The surface covered by the binder combined a stretch of extended backbone with a neighboring face of helices, where hydrophobic side chains lay bordered by arginines. It belonged to a DUF4276 family protein from Actinomycetes, possibly a single domain of the full protein. All structures and outcomes described here came from model predictions, and none from experiment.

Target sequence: MRSNNLASALVPVIPVRMTEAWLLLDESAIRRVAGNPRGKTDLGLPKAHQVESIADPKELLDQCLLTAANVTGRRRDSLRKRFPQNRRQLLERLDRNGPITQLASWKLLLSDIESVTARWTSND

The starting design was a minibinder of 68 residues: MKKKRLEVEIYVTEDGEPFEDEEDLKDALILIRQASLVLGLEAYLRPVKSSKGDELGIRFSFVEIEEQ

Structure prediction before any mutation:
């Protein structure tokens, strides 16, 4: 009996710029990844309705992590070099039920994946 | 009730272009996994070396998650 249904499809775009914008939504995750979860320094985070229009969300996220960590000198330089790893940790902690659900860019990604997978499910 | 397995090859690109940075590609992997969970799908990475073209791409295998 055959139970497998194999298919091929393309998801044409992941907007890399939007990825960092989405990560700016979760203040507590930023503080935790920065290693200072109880810090109180204002991070200057944008509101959910503003994140998709930020010109350079990657630089803003990098600065937010530095501000949250509240470090100087060599420790600040070290943290900046770890930005790719810290961004990855934020992605692992993405709050799928939070403010991201309201963003057009996120809804578009979900729609693309759903369209590809639903098509193969219905052809079963 | 049997778990339905669906294997779909998804080619992930950066704004219509192949990824140039392996770290960005790895982050795209995680993002697709996170989005798939919202849709009740579990996404599994399959490392691939494309036999066609030199584009950096990622193949996903999806498994439908059953809810009680």

The binder's first strand ran along the target's N-terminal segment, while its first helix lay across target W22, R87, R88, L91, R96, W106 and L109. In each round, a script made one or more substitutions in the best binder so far, the incumbent, and the variant was ranked against it. Substitutions always refer to binder residues.

The first round, Y11→T in the binder's first strand, was predicted to be neutral. Threonine kept the tyrosine's contact with target L10 and added a backbone hydrogen bond to target V11. Such bonds need no aromatic ring, which may explain the tolerance. The starting design remained the incumbent.

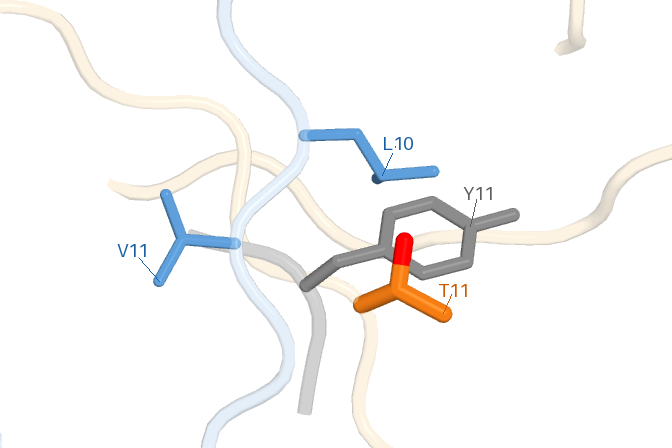
Y11→T near target L10 and V11, with the old side chain in gray, the new one in orange and target residues in blue. In every panel, a dashed line is a polar contact in that particular model; the description keeps to bonds found in a majority of the models.

L39→Q, in the first helix, ranked about level and was not kept. Leucine had rested against target L110, I113 and E114. In a shifted pose, glutamine retained E114 and hydrogen-bonded to the backbone of L110. The polar bond and new strand contacts may have offset the lost hydrophobic packing.

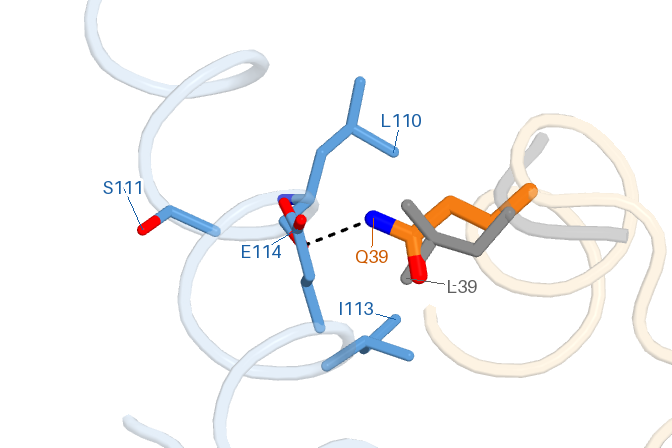
L39→Q with target L110, S111, I113 and E114.

E7→Q, in the first strand, was predicted to be harmless, and the incumbent stood. The amide still lay against target L6, although the backbone hydrogen bond to target A7 disappeared, as did a salt bridge from binder K4 to target D124. Neither these links nor the glutamate's charge seemed essential.

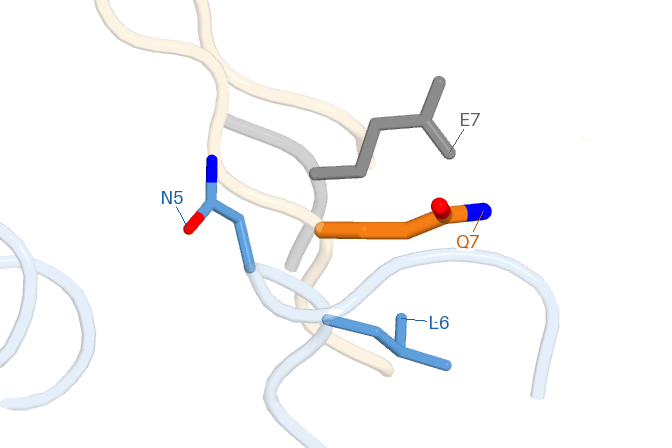
E7→Q beside target N5 and L6.

With I10→F, also in the first strand, the ranking was essentially unchanged. Isoleucine had touched target V11, and the larger ring reached target L10 as well. The extra hydrophobic contact brought no evident advantage, so isoleucine stayed.

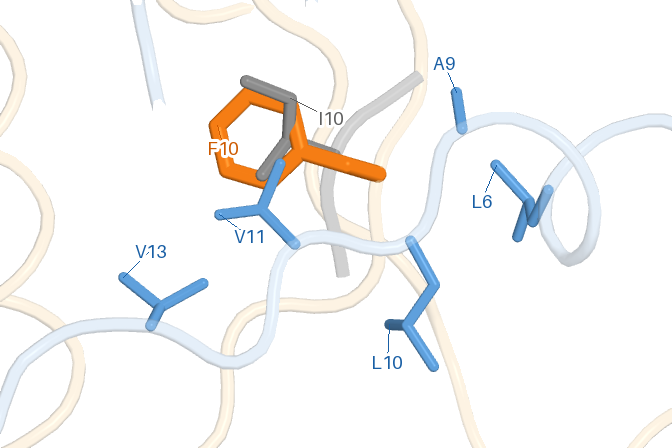
I10→F among target L6, A9, L10, V11 and V13.

L31→A, in the first helix, ranked better and became the incumbent. Leucine had contacted target W22, W106 and L109, whereas alanine met only W22. The pose shifted, and binder Y11 gained contacts with target V11 and V13 and a backbone hydrogen bond to target P12. Removing bulk beneath the helix plausibly let the binder settle with its strand better aligned, repaying the loss of local packing.

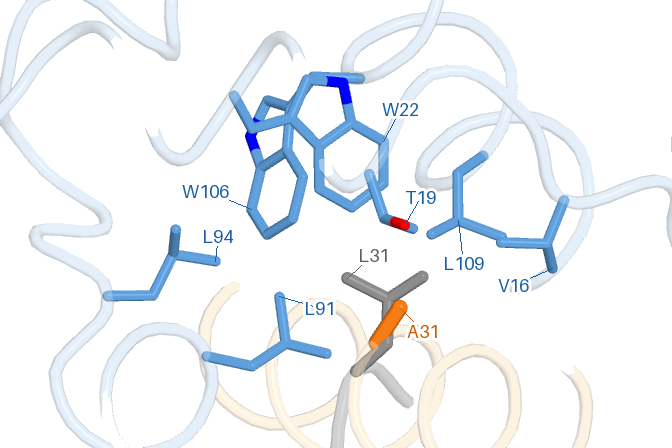
L31→A facing target V16, T19, W22, L91, L94, W106 and L109.

A35→I, one helical turn further on, was predicted to be strongly deleterious and was rejected. Alanine had fitted against target W106 and L109. The variant could not be placed reliably on the target, so its contacts were unknown, but isoleucine may have been too large for the space.

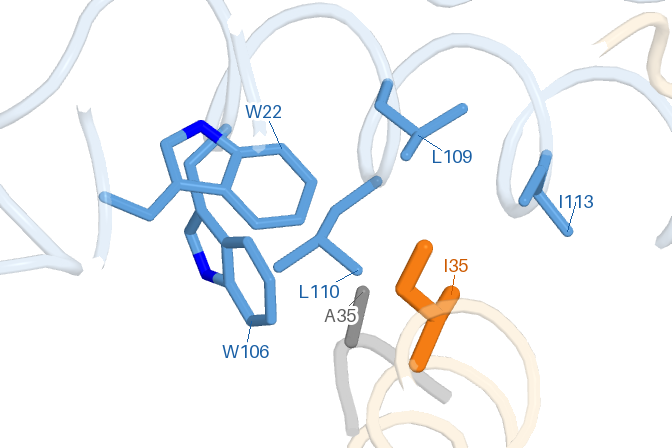
A35→I with target W22, W106, L109, L110 and I113.

V38→S ranked much the same as the incumbent and was set aside. Valine, late in the first helix, had leaned on target R96 and L110; serine only grazed these and target W106. Binder L39 picked up contact with L110, perhaps compensating for the smaller, more polar neighbor.

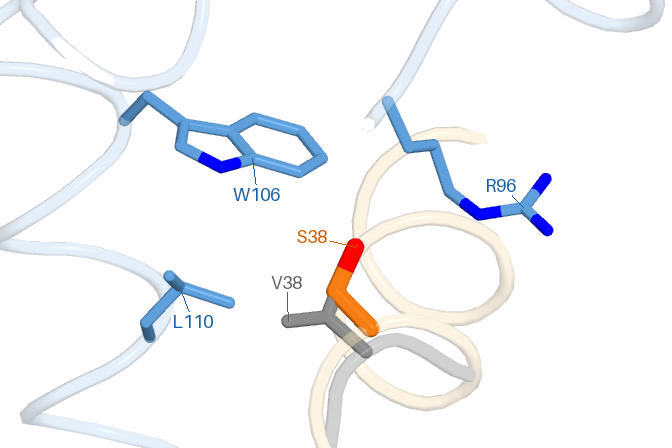
V38→S near target R96, W106 and L110.

A35→V was predicted to be neutral, and alanine was retained. Valine preserved the contacts with target W106 and L109 and extended to target L110 and I113. Since valine and isoleucine both branch at the beta carbon, their different outcomes pointed to a size limit, with isoleucine's one additional carbon apparently exceeding it.

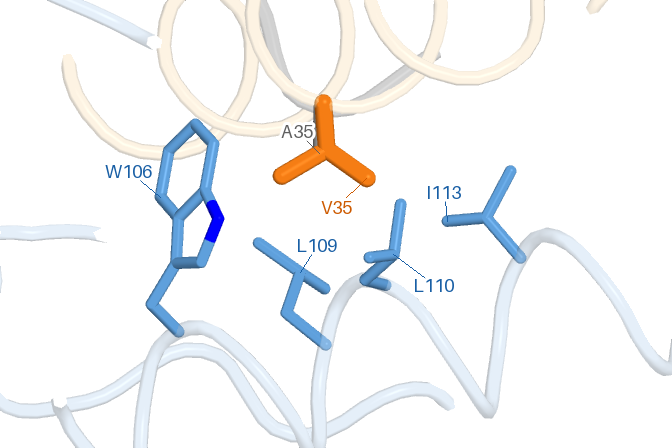
A35→V against target W106, L109, L110 and I113.

Q34→L left both the ranking and the incumbent as they were. From the first helix, glutamine had hydrogen-bonded to target R96 and to the backbone of target L91 and E92, while touching target L94. Leucine replaced this network with nonpolar contacts to L91, L94 and R96. The site seemed to accept either chemistry, as can happen where backbone groups and aliphatic chains lie together.

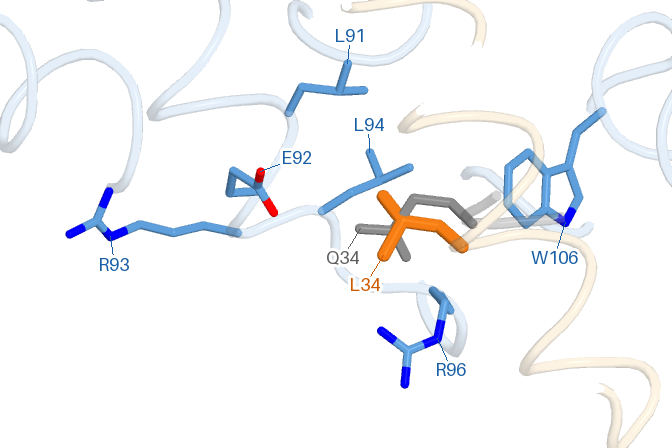
Q34→L beside target L91, E92, R93, L94, R96 and W106.

The combination L6→F + I30→V + A35→L + L37→K ranked far worse and was discarded. In the incumbent, strand residue L6 had met target T117 and W120. Along the helix, I30 had met target R88, L91 and E92, A35 target W106 and L109, and L37 target R96. No trustworthy arrangement emerged for the variant. Leucine at position 35 was a suspect, given the isoleucine result, and lysine might have been repelled by R96, but no single cause was isolated.

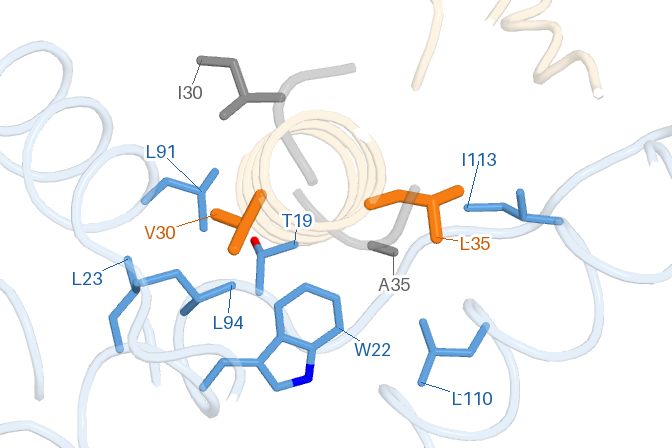
I30→V and A35→L, with the variant laid onto the earlier design's pose, near target W22, L91, L94, L110 and I113.

F19→M + I32→L + R33→N + V38→L was predicted to be harmful, and the incumbent held. Binder loop position 19 brushed target V16 both before and after. In the helix, position 32 moved from target V16 to I113, asparagine lost the salt bridge that R33 had made with target E92, and L38 added target W106 to its contacts with R96 and L110. Binder D15 also lost touch with target R17. The missing salt bridge could have contributed, although the substitutions could not be judged separately.

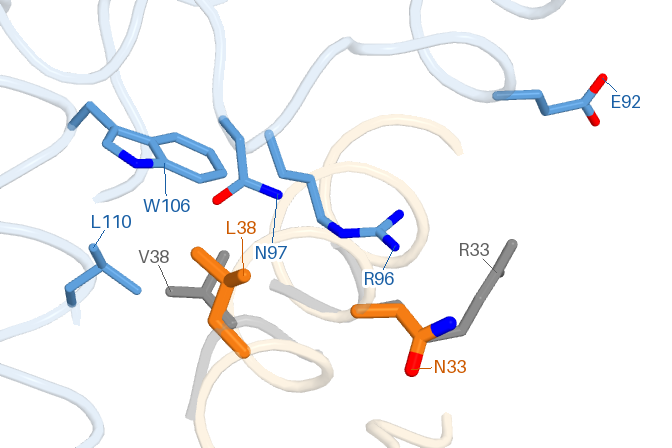
V38→L and R33→N with target E92, R96, N97, W106 and L110.

G57→L, in the third strand, was predicted to be beneficial and was carried forward alongside A31. Glycine had made no lasting contact with the target, and leucine only skimmed target V11. Elsewhere, binder V8 gained target P12 and binder I32 gained target I113, while binder T13 lost target V13. So light a direct touch hardly explained the gain. Replacing a flexible glycine may instead have steadied the binder's sheet.

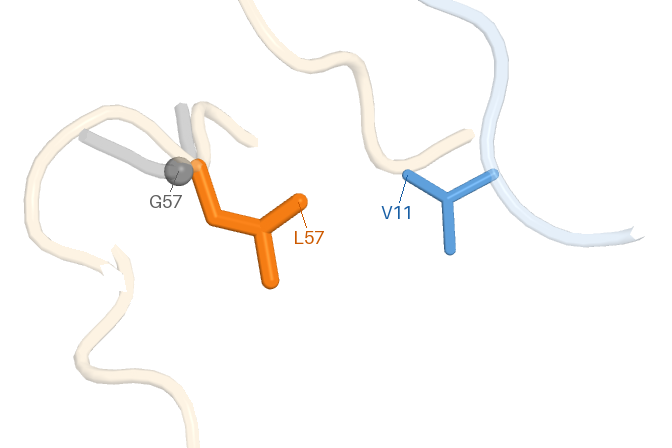
G57→L near target V11.

L6→Y + T13→E + S36→F + F60→L ranked better, and all of these substitutions entered the incumbent. In the first strand, Y6 kept target W120 and exchanged T117 for T121. Binder E13 preserved the backbone hydrogen bonds to target I14 and V16 and added packing against V13 and P15. In the helix, F36 covered target I113 and T117, where serine had scarcely reached I113. Third-strand L60 lightly touched target V116, whereas phenylalanine had had no stable partner. Fuller coverage of the target's strand and C-terminal helix was a reasonable explanation, though the credit belonged to the set.

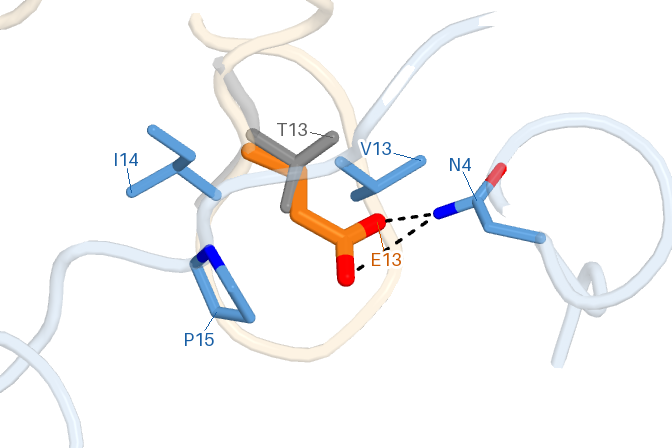
T13→E alongside target N4, V13, I14 and P15.

D27→R, early in the first helix, ranked worse and was dropped. Aspartate had formed salt bridges with target R87 and R88. Arginine kept the contact with target L91 and found a hydrogen bond to target T19 and a salt bridge to target E20, but it brought a positive charge close to R87. Binder D24 also lost its salt bridge to target K58. The new partners apparently could not compensate for reversing the charge at a basic patch.

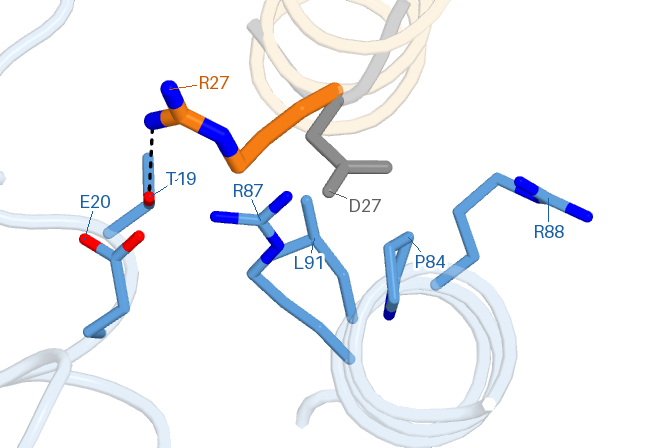
D27→R among target T19, E20, P84, R87, R88 and L91.

D15→N, in the loop after the first strand, was predicted to be harmless but was not adopted. The salt bridge to target R17 dwindled to a faint contact, while binder Y6 gained a hydrogen bond to target D124. This ion pair seemed dispensable, perhaps because water competes well for charges on a loop.

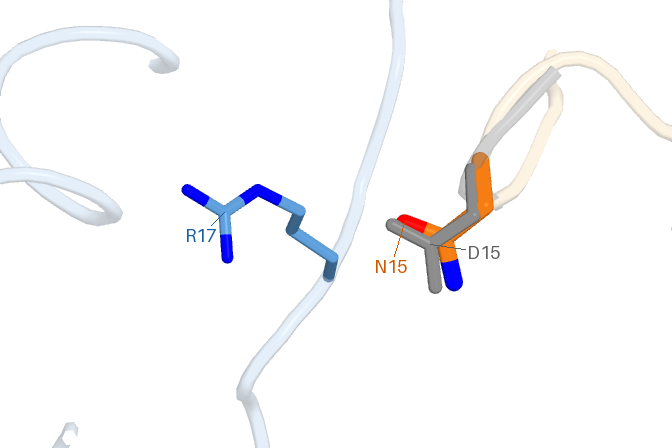
D15→N next to target R17.

F62→L, in the third strand, ranked far worse, so phenylalanine stayed. The ring had rested on target T117. In a displaced pose, leucine contacted target L6 and W120 and made backbone hydrogen bonds with target L6 and A7. Meanwhile, binder V8 lost target P12 and W120, and binder Y6 lost target T121. The ring may have supported the arrangement that held the first strand in place.

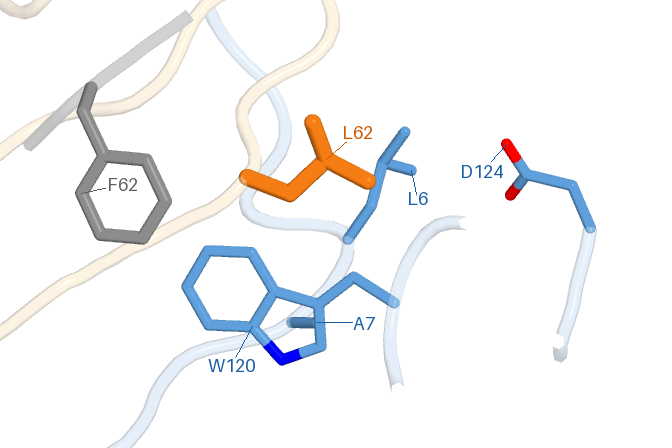
F62→L, with the old binder laid onto the new pose, near target L6, A7, W120 and D124.

D24→Y, near the start of the first helix, was predicted to be very harmful and was rejected. Aspartate had paired with target K58 and R87, despite lying near the like-charged target E20. Tyrosine gave up both salt bridges, lay against target V16 and R87, and hydrogen-bonded to target T19 and the V16 backbone. The binder moved, and its Y11 and E13 lost their packing with target V13 and P15, respectively. Lost charge and added bulk may both have mattered.

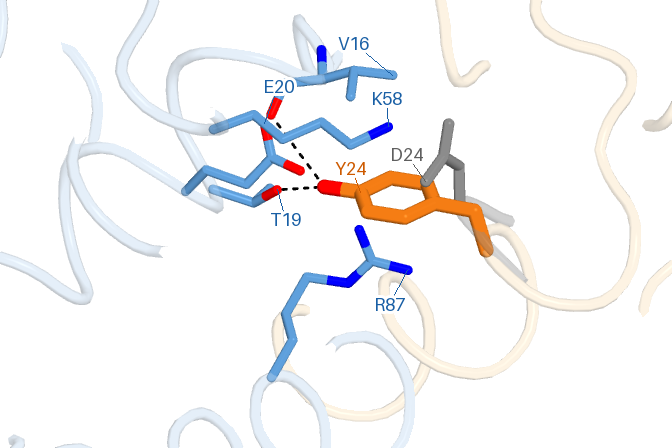
D24→Y with target V16, T19, E20, K58 and R87.

K4→N + A28→W + A31→W + L60→V also ranked far worse and was not kept. Binder loop position 4 had no persistent target contact in either form, and V60 lost the light touch on target V116. In the helix, W28 added target V13 to alanine's contact with V16. Binder W31 spread beyond target W22 to T19, L23, L91, L94, I100 and W106. Yet the pose shifted, binder V8 and Y11 lost their links to target P12, and binder I10 lost target I14. The tryptophans may have levered the strand out of position, consistent with the earlier benefit of shrinking residue 31, although neither was tested alone.

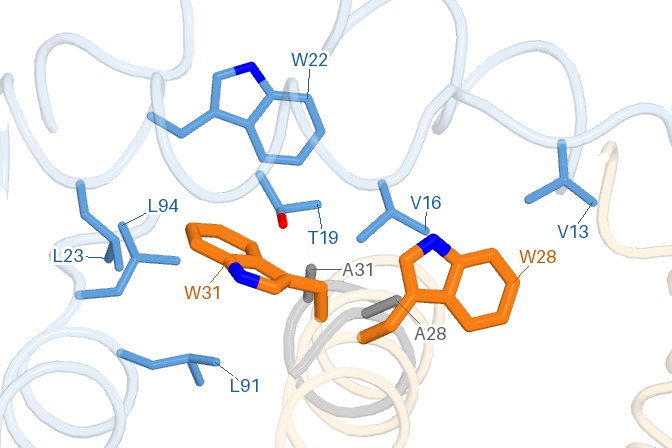
A31→W and A28→W against target V13, V16, T19, W22, L23, L91 and L94.

F36→Y was predicted to be strongly deleterious, and the incumbent was retained. Phenylalanine had lain on target I113 and T117; tyrosine kept I113 but exchanged T117 for W120. As the pose changed, binder V8 and I10 lost target P12, and I10 also lost target I14. Serine had been accommodated here earlier, so the difficulty was probably a hydroxyl at the tip of a long ring, where it could have been crowded or poorly solvated.

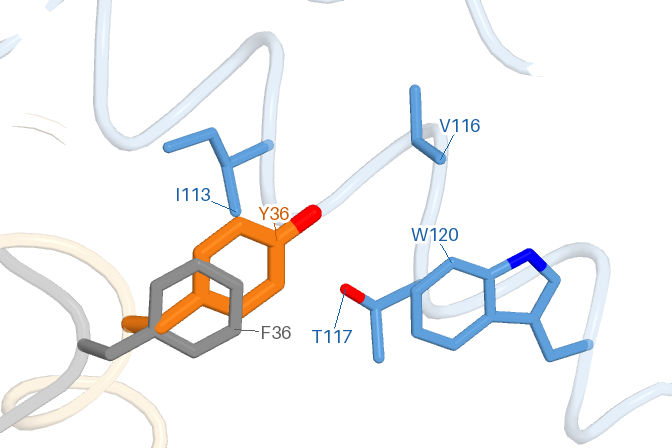
F36→Y with target I113, V116, T117 and W120.

The best design overall carried L6→Y + T13→E + L31→A + S36→F + G57→L + F60→L. It ranked far better than the starting design, and its interface was predicted with confidence.

Final sequence: MKKKRYEVEIYVEEDGEPFEDEEDLKDALIAIRQAFLVLGLEAYLRPVKSSKGDELLIRLSFVEIEEQ

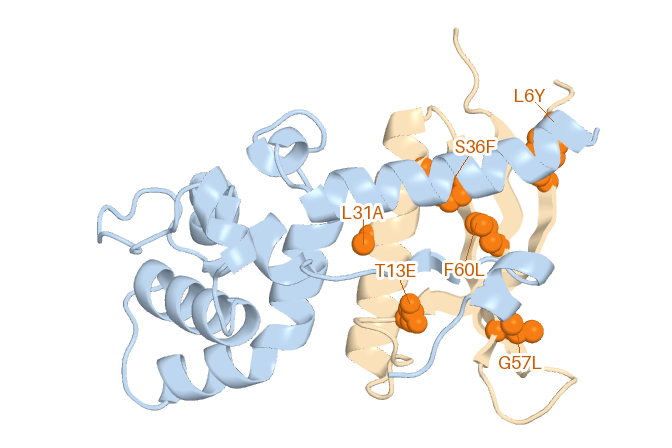
The final complex, with the target in pale blue, the binder in pale orange and side chains that differ from the start as orange spheres.

On this target, the predictions favored a binder that fitted its strand and helix at the same time. Binder residues 11 and 13 paired through their backbones with target P12, I14 and V16, supported by hydrophobic V8 and I10. Beneath the helix, the preference was for small side chains: alanine at 31 against target W22, and alanine or valine at 35 against target W106 and L109. The target's C-terminal helix was best served by phenylalanines at binder positions 36 and 62, with Y6 nearby, while leucine outranked glycine at 57. Aspartates at binder positions 24 and 27 complemented target K58, R87 and R88.

Binder positions 7, 15, 34, 38 and 39 each tolerated a change in charge or polarity. The predictions argued against residues larger than valine at 35, bulk at 31, replacing either helix aspartate with the larger residues tried, tyrosine at 36 and leucine at 62. Above all, they disfavored gaining local contacts at the expense of the first strand's fit against the target.